# Exploring a minibinder interface with an actinomycete ferredoxin

The target was a ferredoxin from Actinomycetes, one of a family of small iron–sulfur electron carriers. Its site consisted largely of loops, bordered by helices and strands, and mixed nonpolar with acidic residues.

Target sequence: MTYVIAEPCIDVLDRACVEECPVDCIYEGGRALYIHPDECVDCGACEPVCPVEAIFYEDDLPERWSVFTDDNARFFAEPLPGAAAPLGSPGGAAKVGRLAVDTPLVAGHPRPTTLTGEGT

Starting binder, a 67-residue helical miniprotein: RIPREIIERYRDYEDFMEFIVEEIRYIRRVGRGDNGELRKFKREYREEFREFREIYREFRRELRRLR

In silico complex, binder last:
Amino acid sequence: MTYVIAEPCIDVLDRACVEECPVDCIYEGGRALYIHPDECVDCGACEPVCPVEAIFYEDDLPERWSVFTDDNARFFAEPLPGAAAPLGSPGGAAKVGRLAVDTPLVAGHPRPTTLTGEGT
Amino acid sequence: RIPREIIERYRDYEDFMEFIVEEIRYIRRVGRGDNGELRKFKREYREEFREFREIYREFRRELRRLR
Repeated sequence: MTYVIAEPCIDVLDRACVEECPVDCIYEGGRALYIHPDECVDCGACEPVCPVEAIFYEDDLPERWSVFTDDNARFFAEPLPGAAAPLGSPGGAAKVGRLAVDTPLVAGHPRPTTLTGEGT
Repeated sequence: RIPREIIERYRDYEDFMEFIVEEIRYIRRVGRGDNGELRKFKREYREEFREFREIYREFRRELRRLR
């Protein structure tokens, strides 16, 4: 089992969960954070600190966000845009830093309107 | 107030988390990037993790009751 970061994290990236993870398995893409399913130890420390309540134990993930279980895993198991090989399991997010890329699902997610956005 | 019993159990949770951090650092050095040993560790402590998730959940419930 693992914890999963779902849709509410997209374009928020609060990062409080990164500070709480004892195994440093929460990685930063471009628009979202991603939990490594094989590095996660199911401790649950990341869930209550998220201000937008984006983090769920896999079995508790709302059905409307069920795609994020595989999407968090895909971030590591499949080559990301611009990469020749999958990220794999680096053994800690601090080793790689911000990757500034996302899975196709997250990258395709509609961007909310902002005060500095399309309203000009 | 959070009941004393729940605070004491939460302190046990914190001690376990400190153990987890140190043990994971060791496991990662030995495994040299292979998650095989980490998967064994996760399986070995599965019941402890379940128990401590329950303690943490109870602590959070009591925190909400004070509101």

All structures and outcomes here are unverified predictions from computation, not measurements. Every substitution was made in the binder, and each variant was compared with the parent sequence, the best design up to that point.

## L38Y, F49L and R53K

On the binder's second helix, Leu38 touched target Glu39 and Val41, and Phe49 touched target Val41 and Cys43. Arg53 lay against target Asp42 and Tyr57, hydrogen-bonding to the former's backbone.

The model flagged a possible affinity loss. It could not place the variant reliably, perhaps because both nonpolar contacts with target Val41 changed shape at once.

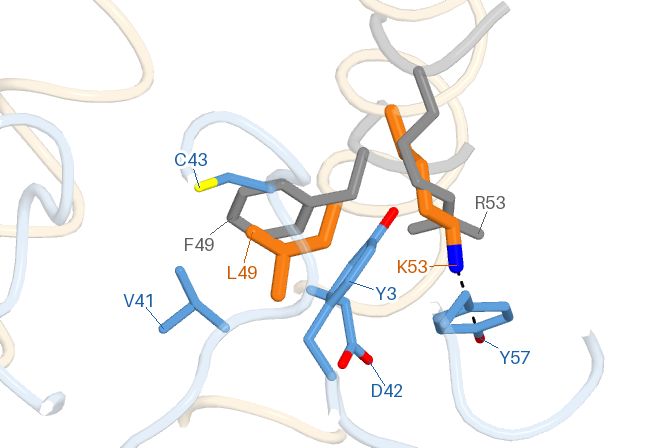
R53K and F49L near target Val41, Asp42, Cys43 and Tyr57, with old side chains gray, new ones orange and target residues blue. Throughout, dashed lines are the polar contacts of just the one model drawn; the text counts only contacts that most of the models share.

## I24R and N35S

Ile24, on the first helix, rested on target Val23 and Val41, while Asn35, on the second, hydrogen-bonded to target Ser89.

Predicted binding was looser than the parent's, and the binding geometry was uncertain. Charged arginine probably suited the two valines poorly, although N35S may have contributed.

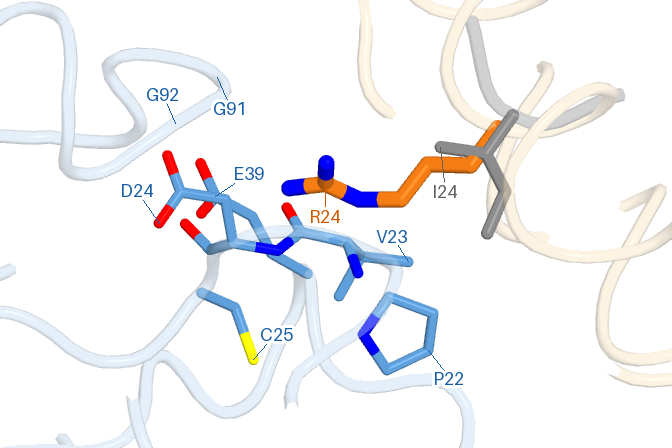
I24R, overlaid on the parent's pose, near target Pro22, Val23 and Glu39.

## M17I and L38N

The first helix's Met17 contacted target Pro22 and Cys43, and Leu38 met target Glu39 and Val41.

Under these substitutions, computed affinity went down, and no dependable complex emerged. Branched isoleucine lacks methionine's flexible reach and asparagine is polar, so either could have disturbed nonpolar packing.

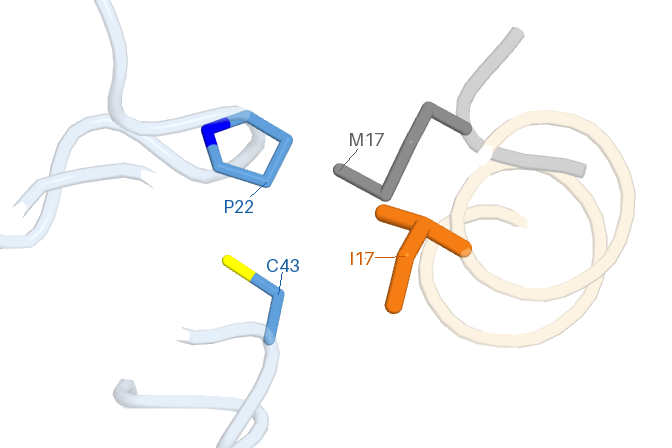
M17I beside target Pro22 and Cys43.

## N35H, R53L and Y56F

Asn35 hydrogen-bonded to target Ser89, Arg53 engaged target Asp42 and Tyr57, and Tyr56 leaned on target Pro48.

Together, these substitutions were predicted to disfavor binding. The new contacts were unresolved, but leucine cannot supply arginine's side-chain hydrogen bond, which was one possible cost.

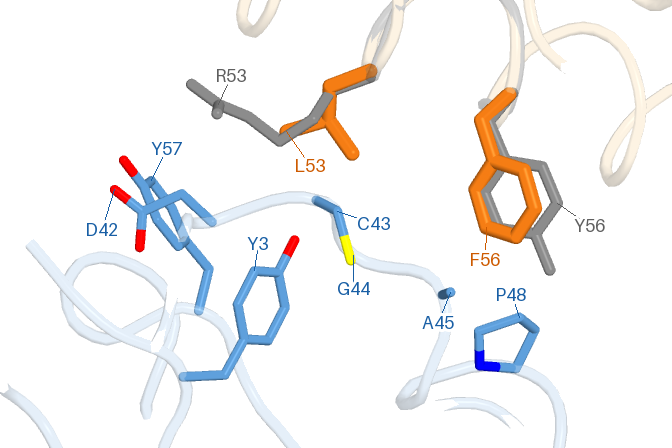
R53L and Y56F, overlaid on the parent's pose, near target Asp42, Pro48 and Tyr57.

## K42L, F49E and Y56K

Lys42 formed a salt bridge with target Asp42 and hydrogen bonds to the backbones of target Met1 and Cys40. Phe49 covered target Val41 and Cys43, and Tyr56 met target Pro48.

Modelled recognition was poorer, with no clear docking arrangement. Removing a well-connected amine and putting charges in place of two aromatic rings plausibly spoiled both polar and nonpolar contacts.

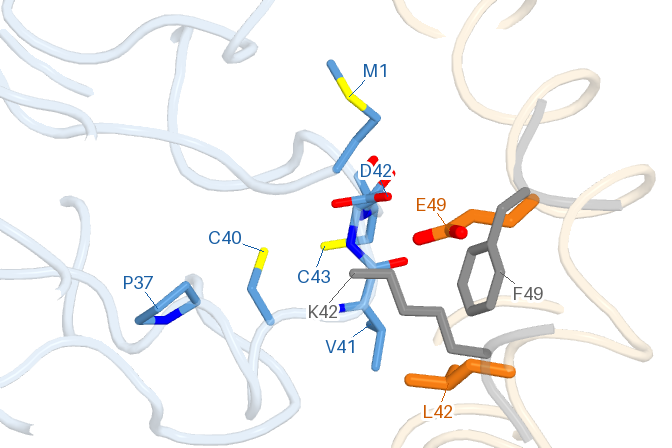
K42L and F49E, overlaid on the parent's pose, near target Met1, Cys40, Val41, Asp42 and Cys43.

## R28F and R60K

Arg28 hydrogen-bonded to the backbones of target Val23 and Gly91 and paired with target Glu39. Arg60 rested against target Pro48.

The prediction pointed to an affinity loss and left the binder's position unsettled. Phenylalanine can make none of Arg28's polar interactions, making it the likelier cause.

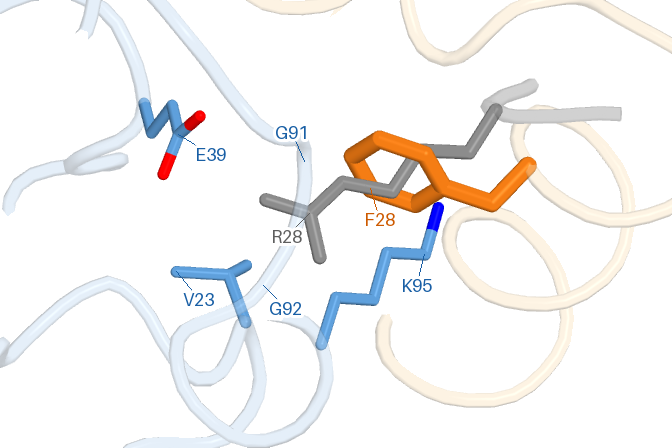
R28F, overlaid on the parent's pose, near target Val23, Glu39 and Gly91.

## V21L and R60I

Each original residue touched a target proline: Val21 met Pro22, and Arg60 met Pro48.

This variant was expected to bind more loosely than the parent sequence. Nonpolar side chains normally suit proline, and without a trustworthy complex the result went unexplained.

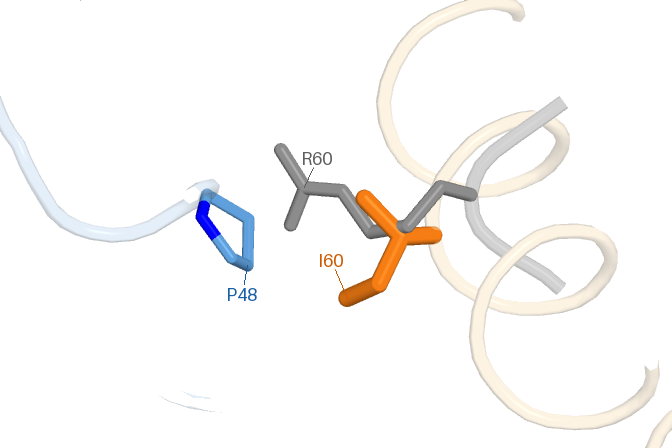
R60I, overlaid on the parent's pose, beside target Pro48.

## R39K and F59Y

Neither Arg39 nor Phe59, both on the second helix, touched the target consistently.

Predicted affinity went up, and this variant became the parent sequence. Lys39 only grazed target Asp38, and Tyr59 made no lasting contact. Elsewhere, binder Arg25 gained contact with target Pro22, and binder Arg60 formed a salt bridge with target Glu53. Binder Ile24 lost target Val23, Leu38 lost target Glu39, and Arg53 lost its backbone hydrogen bond. The benefit may therefore have come indirectly, through a resettling of the helices.

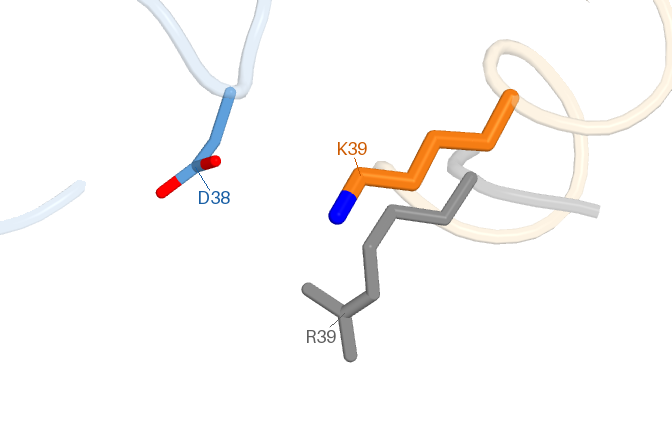
R39K near target Asp38.

## L38F and F49Y

In the new parent, Leu38 touched target Val23, and Phe49 lay across target Val41, Asp42 and Cys43.

The pair was predicted to strongly disfavor binding, and the model found no convincing fit. Both substitutions added bulk, possibly at positions already well matched in shape.

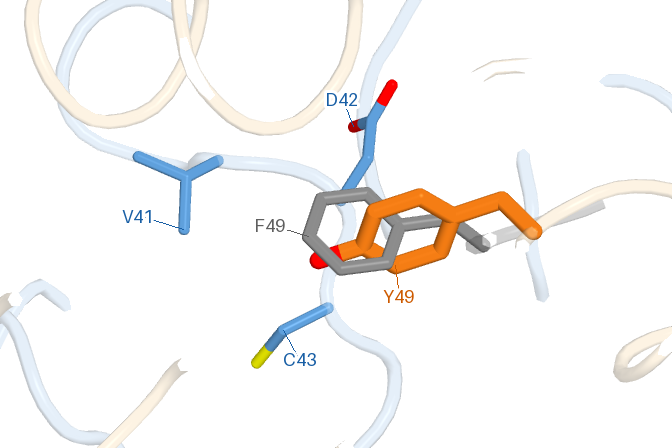
F49Y, overlaid on the parent's pose, near target Val41, Asp42 and Cys43.

## F49Y and R60M

Phe49 covered the same target loop, while Arg60 paired with target Glu53.

Computed recognition was much poorer, and the interface was ill-defined. Methionine cannot form the salt bridge, and tyrosine's hydroxyl may have fitted badly against the loop. Their effects could not be separated.

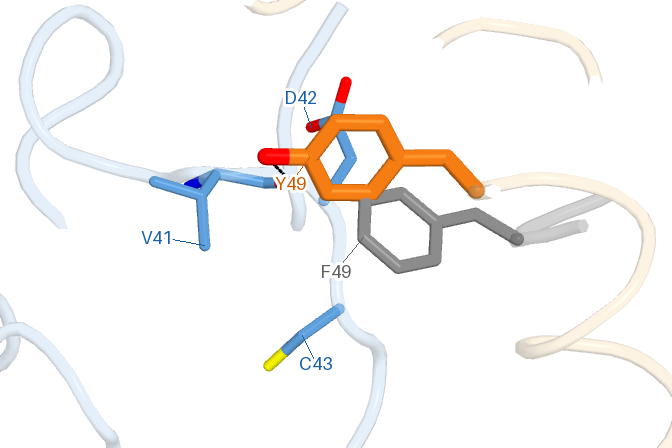
F49Y beside target Val41, Asp42 and Cys43.

## F52M and R57K

On the second helix, Phe52 brushed target Cys43 and Gly44, and Arg57 formed a salt bridge with target Asp60.

The model signalled a large affinity gain, and both substitutions were carried forward. Met52 made no persistent target contact, whereas Lys57 kept the bridge and also packed against target Asp60. Binder Met17 gained target Gly44 and Ala45, and Ile24 gained target Val41, although Arg53 and Arg60 each lost some packing. Removing the ring may have let the first helix settle against the loop, but neither substitution was tested alone.

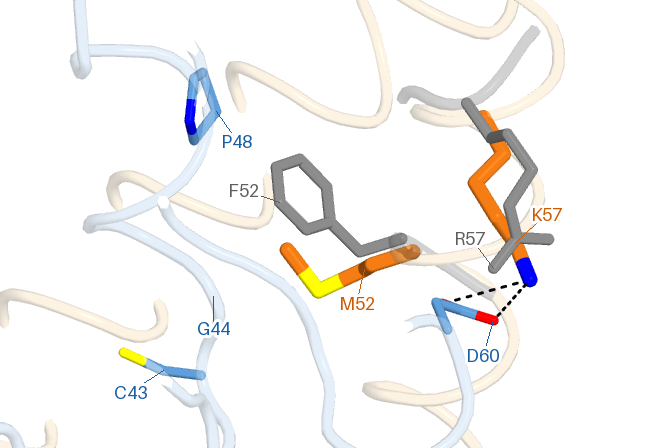
R57K and F52M near target Cys43, Gly44, Pro48 and Asp60.

## M17W, R28M and L38M

Met17 now spanned target Cys43, Gly44 and Ala45. Arg28 and Leu38 both touched target Val23, and Arg28 also hydrogen-bonded to the backbone of target Gly91.

Predicted binding was far looser, with no reliable placement. Tryptophan may have been too large for the loop, and Met28 could not retain the hydrogen bond.

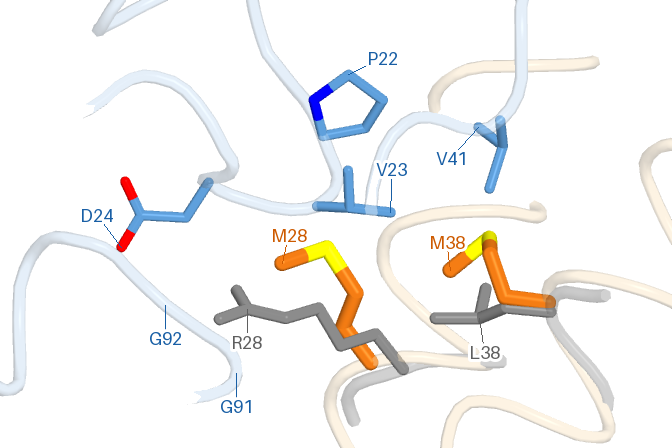
R28M and L38M, overlaid on the parent's pose, near target Val23, Val41 and Gly91.

## E14K, N35M and R60K

Glu14, on the first helix, and Asn35 had no stable target partners in this parent. Arg60 paired with target Glu53.

Modelled affinity rose, making this variant the parent sequence. Met35 packed against target Glu39, and Lys60 preserved the bridge to target Glu53, though binder Arg67 lost its own. Lys14 made no steady contact, but its positive charge may have complemented the acidic target. R60K had also accompanied R28F in a variant predicted to be weaker, so it could not be credited on its own.

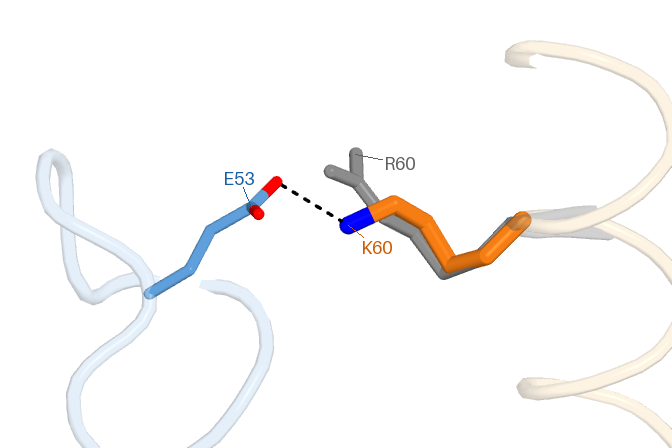
R60K beside target Glu53.

## L38Y, F49W and Y56N

Leu38 met target Val23, Phe49 met target Asp42 and Cys43, and Tyr56 met target Glu47 and Pro48.

These substitutions were predicted to hinder binding severely, and the complex was poorly determined. Enlarging two side chains while shrinking a third probably upset the second helix's fit.

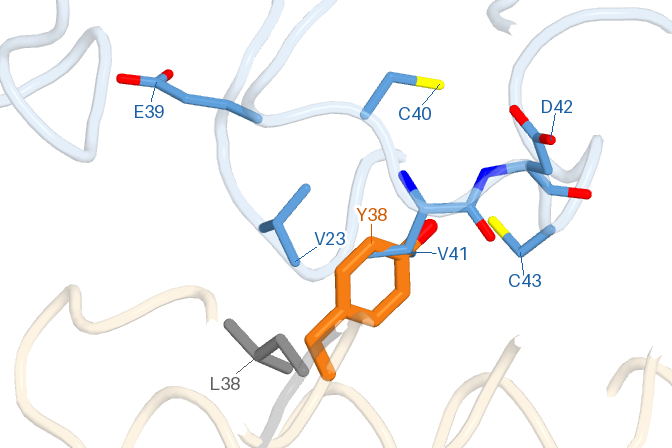
L38Y, overlaid on the parent's pose, near target Val23, Glu39 and Val41.

## R28M and R64N

Arg28 touched target Val23 and hydrogen-bonded to target Gly91. Arg64, near the binder's C-terminus, formed a salt bridge with target Glu53.

Predicted recognition was poorer. Met28 still touched target Val23 but lacked the hydrogen bond, and Asn64 made no lasting contact. Nonpolar packing apparently could not make up for the two lost polar links.

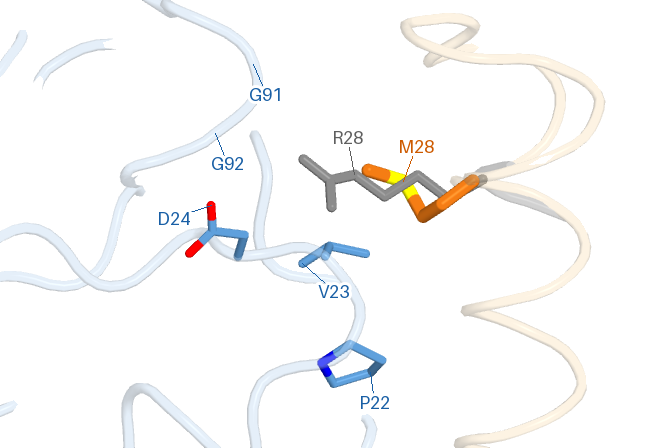
R28M near target Pro22, Val23 and Gly91.

## I24N and K57R

Ile24 nestled among target Pro22, Val41 and Cys43, and Lys57 paired with target Asp60.

The model indicated a large affinity loss and gave no credible arrangement. Polar asparagine likely suited this nonpolar patch poorly, though restoring Arg57 may also have surrendered some of the earlier predicted gain.

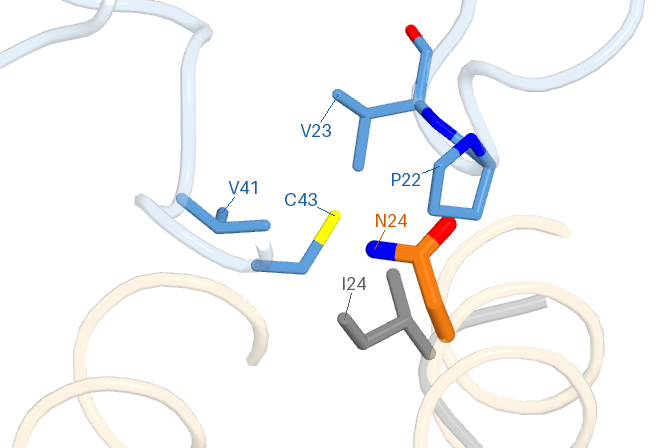
I24N, overlaid on the parent's pose, near target Pro22, Val23, Val41 and Cys43.

## What the predictions favor

The best design carried E14K, N35M, R39K, F52M, R57K, F59Y and R60K. It was predicted to bind far better than the starting design, through a confidently modelled interface.

Final sequence: RIPREIIERYRDYKDFMEFIVEEIRYIRRVGRGDMGELKKFKREYREEFREMREIYKEYKRELRRLR

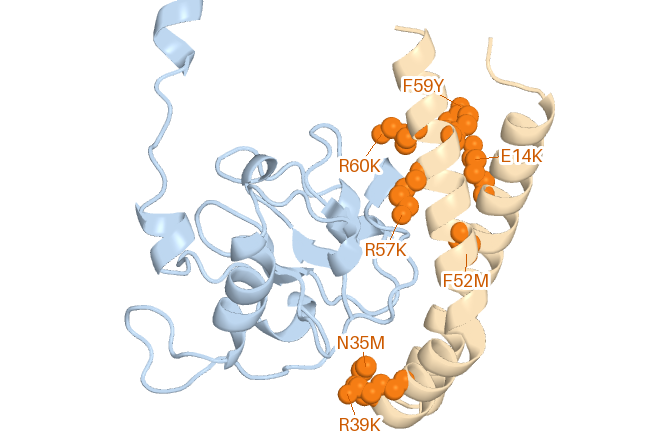
The final complex, with the target pale blue, the binder pale orange and side chains differing from the start as orange spheres.

The predictions favored a nonpolar core of binder Met17, Val21, Ile24, Leu38 and Phe49 against target Pro22, Val23 and the Val41–Ala45 loop, with binder Tyr56 on target Pro48. Around it, they favored hydrogen bonds from binder Arg25, Arg28 and Lys42 to the target's backbone. Positive charges faced the target's acids: binder Lys42 with Asp42, Lys57 with Asp60, and Lys60 and Arg64 with Glu53.

Because substitutions always came in groups, individual preferences remained inferences. Predicted gains came from peripheral changes that left the core intact. The predictions argued against enlarging, reshaping or adding polarity to that core, and against removing the basic side chains that bordered it.